# Design review: a helical minibinder for a Leptospira holin

Target, a holin from Leptospira (possibly a single domain of it): MFTQEQINWAVGVTTTLISFFLKDIYGQIKEAKRVAYEAKNQSDLQGKDITNLNKDMVEIKAKLDSLNNTALRVDTTFATLTTILQELKEDRKR

Starting minibinder: MSIKERVEAAKEETKKKKAKVKKLQKELKEKFKENEKAKGVEELKEEFEFLSMIEDAQVDAKEALIEIIEEMLKEN

Predicted starting complex, target first:
Amino acid sequence: MFTQEQINWAVGVTTTLISFFLKDIYGQIKEAKRVAYEAKNQSDLQGKDITNLNKDMVEIKAKLDSLNNTALRVDTTFATLTTILQELKEDRKR
Amino acid sequence: MSIKERVEAAKEETKKKKAKVKKLQKELKEKFKENEKAKGVEELKEEFEFLSMIEDAQVDAKEALIEIIEEMLKEN
Repeated sequence: MFTQEQINWAVGVTTTLISFFLKDIYGQIKEAKRVAYEAKNQSDLQGKDITNLNKDMVEIKAKLDSLNNTALRVDTTFATLTTILQELKEDRKR
Repeated sequence: MSIKERVEAAKEETKKKKAKVKKLQKELKEKFKENEKAKGVEELKEEFEFLSMIEDAQVDAKEALIEIIEEMLKEN
């Protein structure tokens, strides 16, 4: 038969062990949350770098289009100069 | 417009285009330096070099035509 003293001691030991395991589990949960927060912060920084790269690539493509469009305007100046040259060659024959 | 006025107009247009092309080339060179290791940038850099060669050749051809025309005007 168990005495009241043996029951109290068994309850105290059991409660202490359960409390110790719950404290340890709670600490592991806090550590897991900290690690997850750090991983999220790194993912957000990498997303920001990708956004800046895409912005620069769009800007490069826009400036290349501007350079190409500047080339398309060349024909009128060439036509003017060629016409002037032709007129000067005709004047020399006379 | 006289021939001299048309030549001066062409020189001014050539000078303006040369300045615009030089500005774009400088800005693009800076962007390529900043993104040297970016994926896909090498193909855009090849396009830039090709377009730059065309633009430089067109300006050079205009300047040569203007020089020839000015020499012919001096002989008269």

The starting design laid two helices along a helical stretch of the target. The site ran from the target's Asp56 to Arg92 and had a hydrophobic stripe, including Ile60, Leu64, Leu67, Phe78, Leu81, Ile84, Leu85 and Leu88, bordered by polar and charged residues. All structures were models, and every effect on binding was a prediction from scoring their interfaces, with nothing measured.

Each round mutated the incumbent, the best design up to that point. Mutations always refer to the binder.

## Along the hydrophobic stripe

Round 1 combined A10L in the first helix with V41D in the second, and scored below the starting design. The binder's Ala10 had rested against the target's Leu81, and its Val41 against the target's Met57. The variant could not be docked with confidence, so its contacts were unknown. Crowding by the larger leucine and a charge beside methionine were both possible causes.

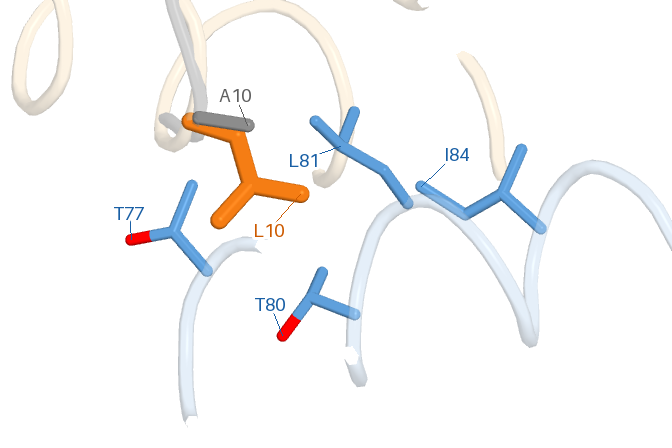
A10L, with the variant overlaid on the earlier pose near the target's Thr77, Leu81 and Ile84, showing the old side chain in gray, the new in orange and target residues in blue. Dashes in these pictures mark polar contacts in a single prediction; some don't hold up in repeat predictions, and the text doesn't count them.

Round 2 made L24V, E27D, E47Y and I69S, and scored about level with the start, which remained the incumbent. The binder's Ser69 only grazed the target's Leu81, Ile84, Leu85 and Leu88, where isoleucine had packed. Its Val24 drew back from the target's Ser66 and Leu67, and its Asp27 lost the salt bridge to the target's Lys63. The binder's new Tyr47, however, packed against the target's Leu64 and hydrogen-bonded to Asn68, perhaps offsetting those losses.

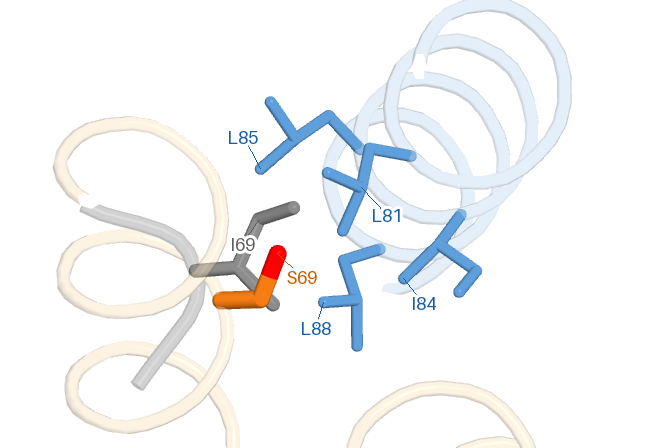
I69S beside the target's Leu81, Ile84, Leu85 and Leu88.

With K17Q, L51Y and K62N, round 3 scored far above the incumbent and replaced it. The binder's Lys17 had hydrogen-bonded to the backbone of the target's Thr70. Glutamine instead bonded to the target's Thr77 and Arg73 backbone, and packed on Val74. The binder's Asn62 kept lysine's contacts with the target's Phe78 and Leu81 while adding a hydrogen bond to the Val74 backbone. At position 51, tyrosine touched the target's Ile25, whereas leucine had met Leu67 and Asn68.

Amides can form hydrogen bonds without the cost of burying a charge, which may have suited this partly hydrophobic surface. No mutation was tested alone, and all three were carried forward.

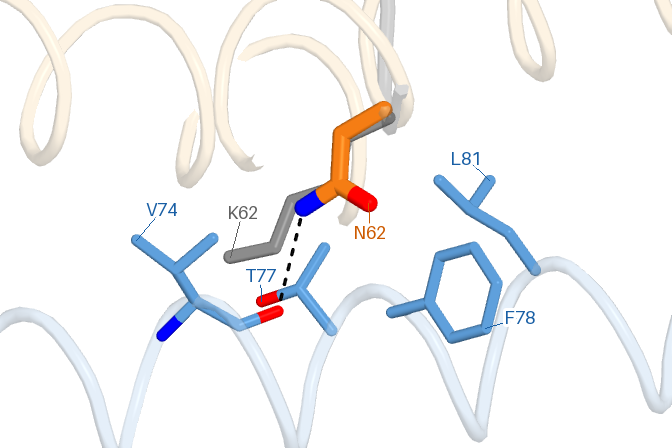
K62N near the target's Val74, Thr77, Phe78 and Leu81, with the old binder overlaid on the new pose.

Round 4, comprising K31F, E47N and I69L, scored far below the new incumbent. Phenylalanine at binder position 31 packed on the target's Asp56 and Ile60 but gave up lysine's salt bridges to Asp56 and Glu59. The neighbouring binder Asn35 also lost its hydrogen bond to that aspartate. Leucine at 69 no longer reached the target's Leu88, while position 47 moved from the target's Gln28 to Phe21 and Asp24. Both ends of the interface lost contacts, so the cause could not be assigned.

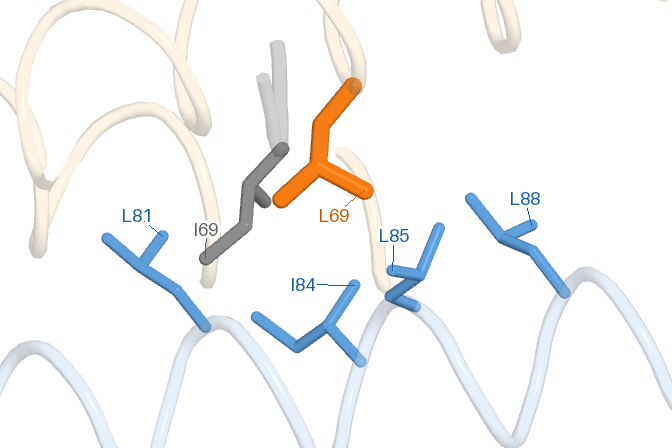
I69L among the target's Leu81, Ile84, Leu85 and Leu88.

## The charged borders

E13K and L73V followed in round 5, which also scored far below the incumbent. The binder's Glu13 had formed a salt bridge with the target's Arg73, whereas lysine merely brushed Thr77. The binder's Gln17 lost its hydrogen bonds too. Valine at binder position 73 still packed on the target's Leu88, as leucine had. Placing a positive charge near the arginine may have disturbed the polar network, though the smaller valine could have contributed.

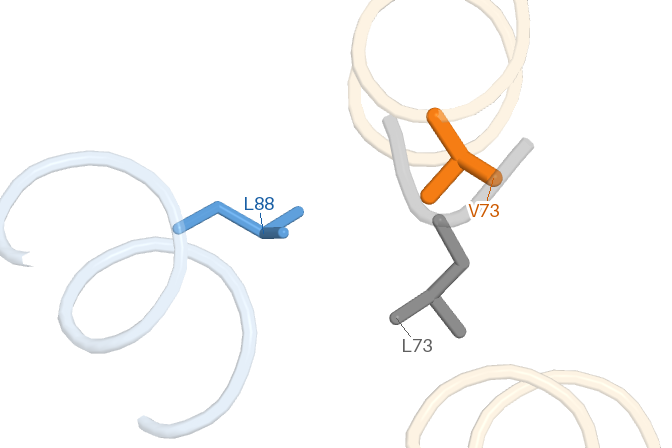
L73V next to the target's Leu88.

Round 6 paired K31L with V59I and scored above the incumbent, so both were kept. The binder's Leu31 gave up the lysine salt bridges but packed against the target's Asp56, Glu59, Ile60 and Lys63. Its Ile59 met the target's Val74, as valine had, and its Gln17 gained contact with the target's Thr70. The salt bridges at 31 were therefore dispensable here. Leucine may have fitted the carbon portions of the charged side chains better than the rigid phenylalanine of round 4, although each came with other mutations.

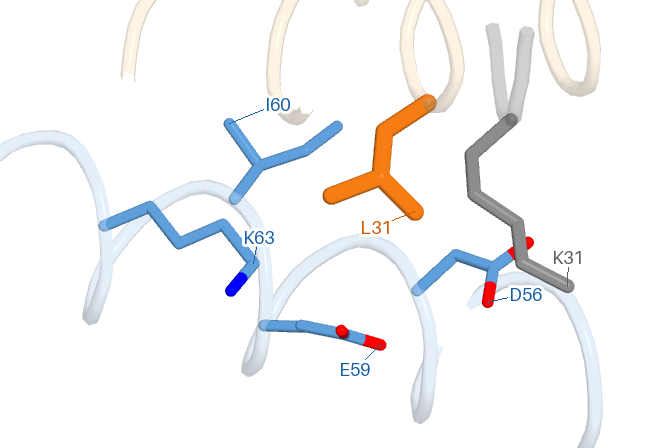
K31L beside the target's Asp56, Glu59, Ile60 and Lys63.

The next pair, E27I and L73F in round 7, scored below the incumbent. The binder's Ile27 still touched the target's Lys63 but could not replace glutamate's salt bridge, and its Leu31 lost contact with that lysine. Phenylalanine at 73 found no partner beyond the target's Leu88. The lost charge pair may have mattered, although round 2 had absorbed the same loss alongside other changes.

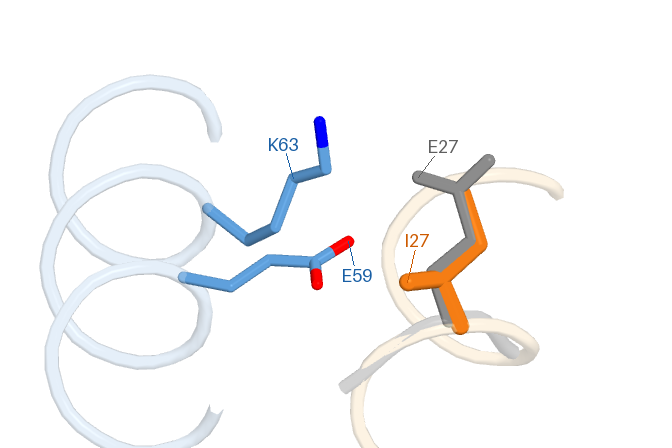
E27I near the target's Glu59 and Lys63, with the old binder overlaid on the new pose.

Round 8 introduced K20E, E34K, E55A and Q58G; it scored above the incumbent and took its place. The binder's Lys20 had scarcely touched the target's Thr70, but glutamate formed a salt bridge with Arg73. At binder position 34, a glutamate close to the target's Asp56 became a lysine paired with it, turning repulsion into attraction.

The other two mutations removed contacts. The binder's Glu55 had packed on the target's Leu67 and Ala71 and bonded to the latter's backbone, while its Gln58 had touched the target's Val11. Alanine and glycine made only glancing contacts. The pose shifted, bringing the binder's Leu44 against the target's Ile60 and Lys61. Better charge matching and extra room were both plausible explanations, and all four mutations went forward.

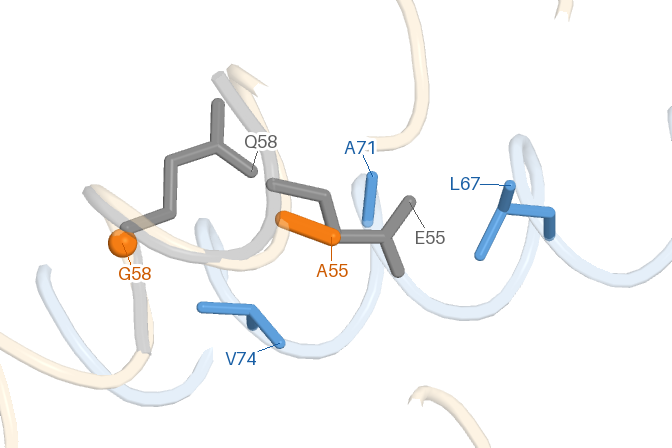
Q58G and E55A near the target's Leu67, Ala71 and Val74, with the old binder overlaid on the new pose.

E13L, E20D and E75I made up round 9, which scored roughly even with the incumbent and was not kept. The binder's Leu13 and Asp20 both lost their salt bridges to the target's Arg73. Its Ile75 made no lasting contact, where glutamate had paired with the target's Arg92 and touched Phe2. The contacts did not explain why these losses cost so little. Still, neutral leucine at 13 was tolerated in this combination, unlike lysine in round 5's.

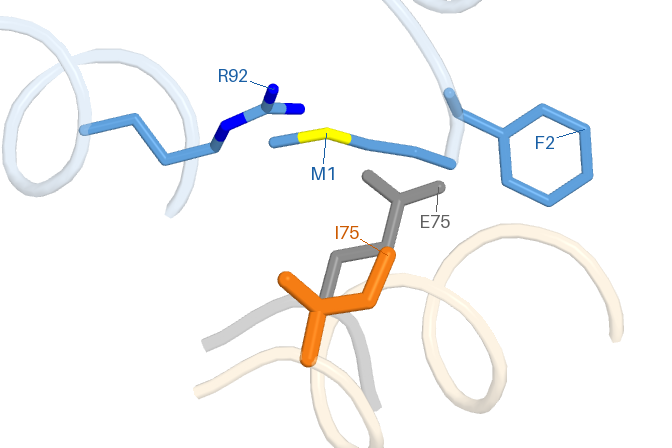
E75I near the target's Met1, Phe2 and Arg92.

## The rim and outward-facing positions

Round 10 tried V7F and A64V, and scored about the same as the incumbent. The binder's Val7 had packed on the target's Ile84, and the larger phenylalanine reached Leu81 as well. Binder position 64 had no stable contact with the target as either residue. The added hydrophobic contact brought no clear predicted gain.

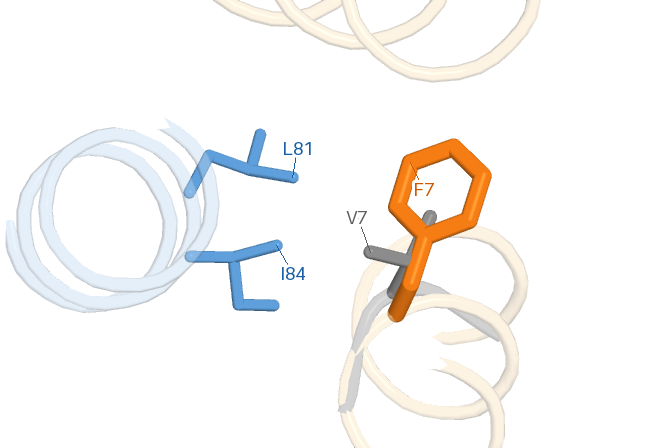
V7F against the target's Leu81 and Ile84, with the old binder overlaid on the new pose.

Pairing V7F with K39P in round 11 again left the score essentially unchanged. The phenylalanine made the same contacts. In the loop between the binder's helices, Lys39 had grazed the target's Met57, and proline grazed both Leu53 and Met57. Proline restricts the backbone, but this peripheral position apparently accommodated it.

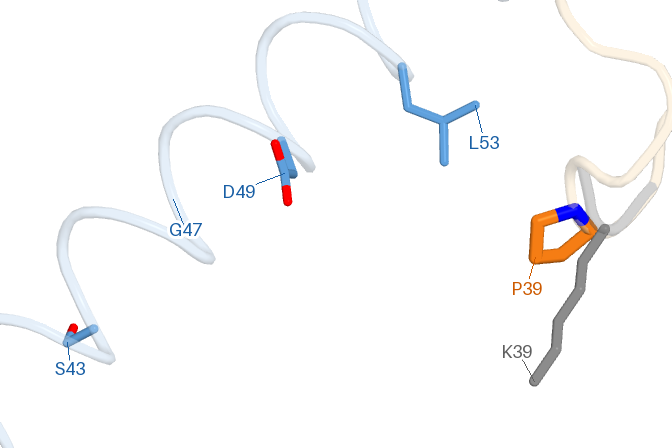
K39P near the target's Ser43, Gly47, Asp49 and Leu53.

In round 12, E47K, D56N and K74A scored on a par with the incumbent. Binder position 47 only brushed the target's Leu64 with either charge, and binder positions 56 and 74 had no persistent partner before or after. These charges probably lay too far from the interface to matter.

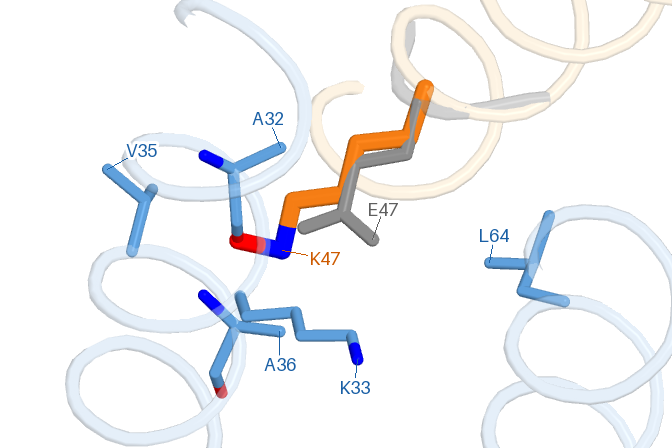
E47K with the target's Ala32, Lys33, Val35, Ala36 and Leu64, and the old binder overlaid on the new pose.

Round 13 brought V7F and E47K together with K26A, scoring neither clearly above nor below the incumbent. The binder's Phe7 again spanned the target's Leu81 and Ile84, its Lys47 again skimmed the target's Leu64, and position 26 stayed out of steady contact. Across three combinations, the aromatic at 7 had been tolerated without evident benefit, and the incumbent kept valine.

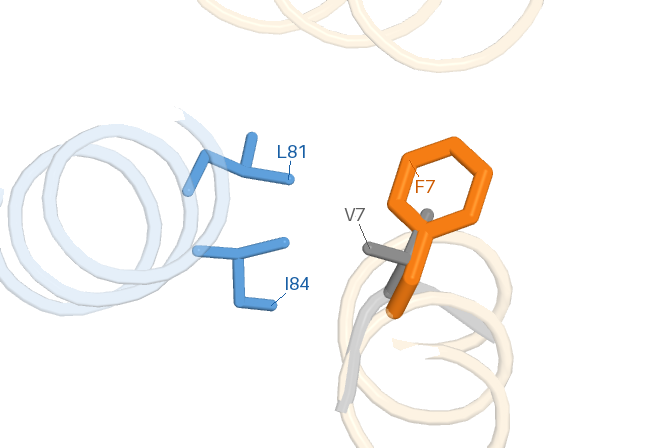
V7F beside the target's Leu81 and Ile84, with the old binder overlaid on the new pose.

## Side-chain size along the helix faces

Round 14 combined E20D with G58F and scored below the incumbent. This time the binder's Asp20 retained the salt bridge to the target's Arg73. Phenylalanine at 58 packed on the target's Ser19, Lys23 and Val74, where glycine had hardly touched Val74, and the binder's Asn62 lost contact with the target's Thr77. Since E20D had been tolerated in round 9, the bulky ring was the likelier cause, perhaps obstructing a close fit despite its added contacts.

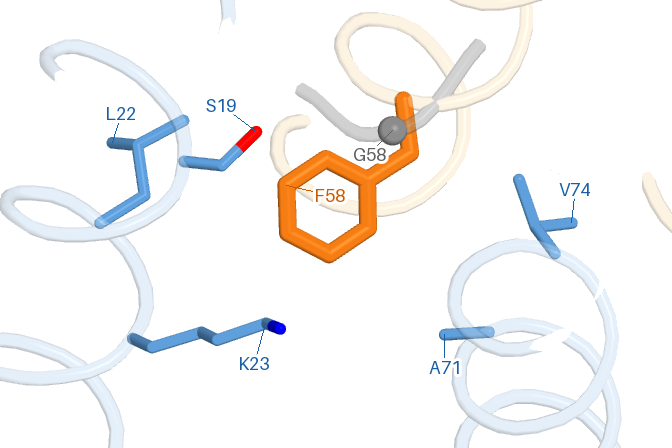
G58F among the target's Ser19, Leu22, Lys23, Ala71 and Val74.

For E27D, L28R and N35H, round 15 returned a score far below the incumbent's. The binder's Leu28 had packed against the target's Ile60, Lys63 and Leu64, but arginine held no stable contact. The binder's Leu44 also lost the target's Leu64. By contrast, the binder's Asp27 kept its salt bridge to the target's Lys63, and its His35 kept the hydrogen bond to the target's Asp56 while reaching Leu53. Putting a charge on the hydrophobic stripe at 28 was the most plausible cause, though it was not isolated.

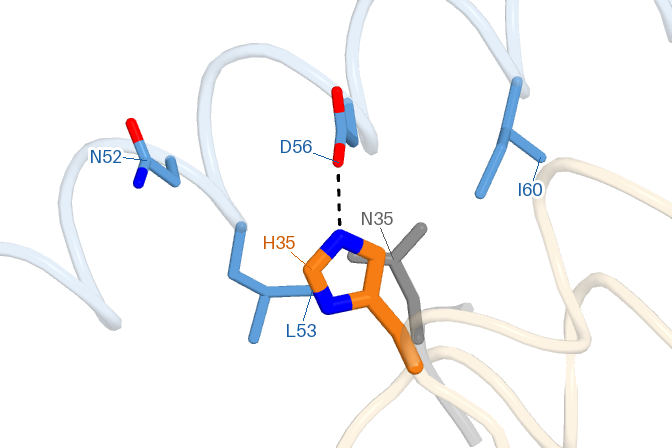
N35H near the target's Asn52, Leu53, Asp56 and Ile60.

V41I and E71K, in round 16, scored much like the incumbent, which stayed in place. The binder's Val41 by now only grazed the target's Met57, and isoleucine added just a light touch on Ile60. Binder position 71 had no steady partner with either charge, so little changed at the interface.

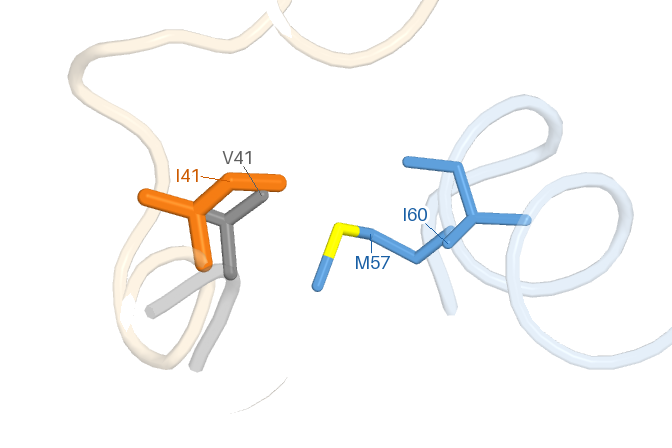
V41I near the target's Met57 and Ile60, with the old binder overlaid on the new pose.

Round 17 made L24A, V41I, S52Y and A55R, and scored below the incumbent. The binder's Leu24 had covered the target's Lys63, Ser66 and Leu67, of which alanine retained only Leu67. Its Ile41 packed on the target's Met57, its Tyr52 found no lasting partner, and its Arg55 extended to the target's Ile18 and Ala71. The pose shifted, and the binder's Leu44 lost the target's Ile60 and Lys61. Reduced packing at 24 or renewed bulk at 55 could have been responsible.

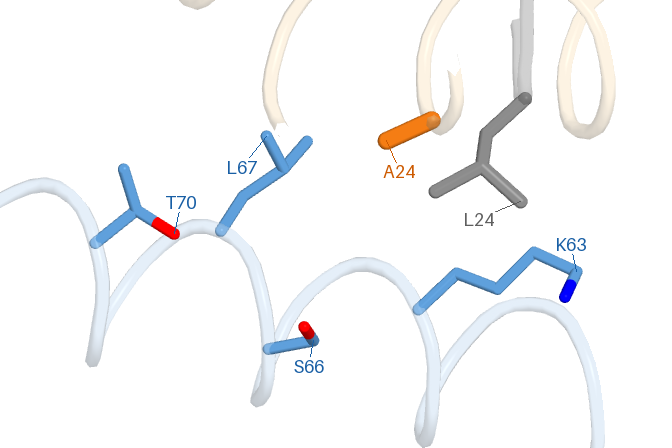
L24A beside the target's Lys63, Ser66, Leu67 and Thr70.

## The resulting interface

The best design overall came from round 8. It carried K17Q, K20E, K31L, E34K, L51Y, E55A, Q58G, V59I and K62N, had a confidently predicted interface, and scored far above the start.

Final sequence: MSIKERVEAAKEETKKQKAEVKKLQKELKELFKKNEKAKGVEELKEEFEFYSMIADAGIDANEALIEIIEEMLKEN

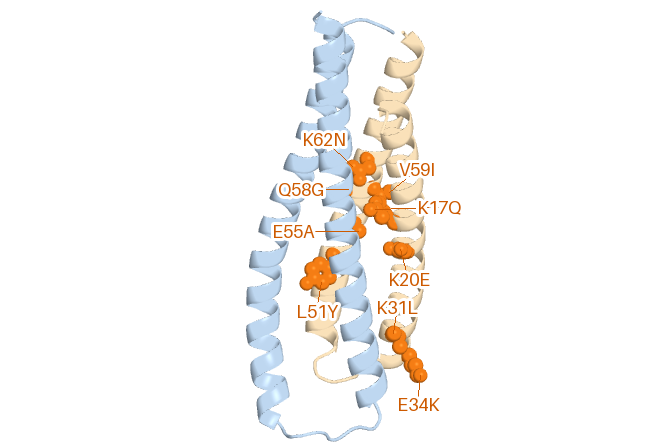
The final complex, with the target in pale blue, the binder in pale orange and side chains differing from the start as orange spheres.

The predictions favored hydrophobic coverage along the target's stripe. The binder's Leu24, Leu28, Leu31, Leu44 and Phe48 covered the region from the target's Ile60 to Leu67, while its Leu65, Ile69, Met72 and Leu73 covered Phe78 to Leu88. Between these patches, the models favored the set containing neutral amides at binder positions 17 and 62, which hydrogen-bonded around the target's Arg73, Val74 and Thr77, and tyrosine at 51, finally resting on the target's Leu67 and Asn68.

At the borders, the favored design had lysine at 34 facing the target's Asp56, glutamate at 27 facing the target's Lys63, and glutamates at 13 and 20 facing the target's Arg73, although those last salt bridges appeared dispensable. Small residues at 55 and 58 accompanied the best pose.

The predictions argued against a charge at binder position 28, a positive residue at 13, and bulk at 55 or 58. Each of those inferences rested on combined mutations. Extra bulk at 7 and charge changes away from the interface offered no predicted gain in binding.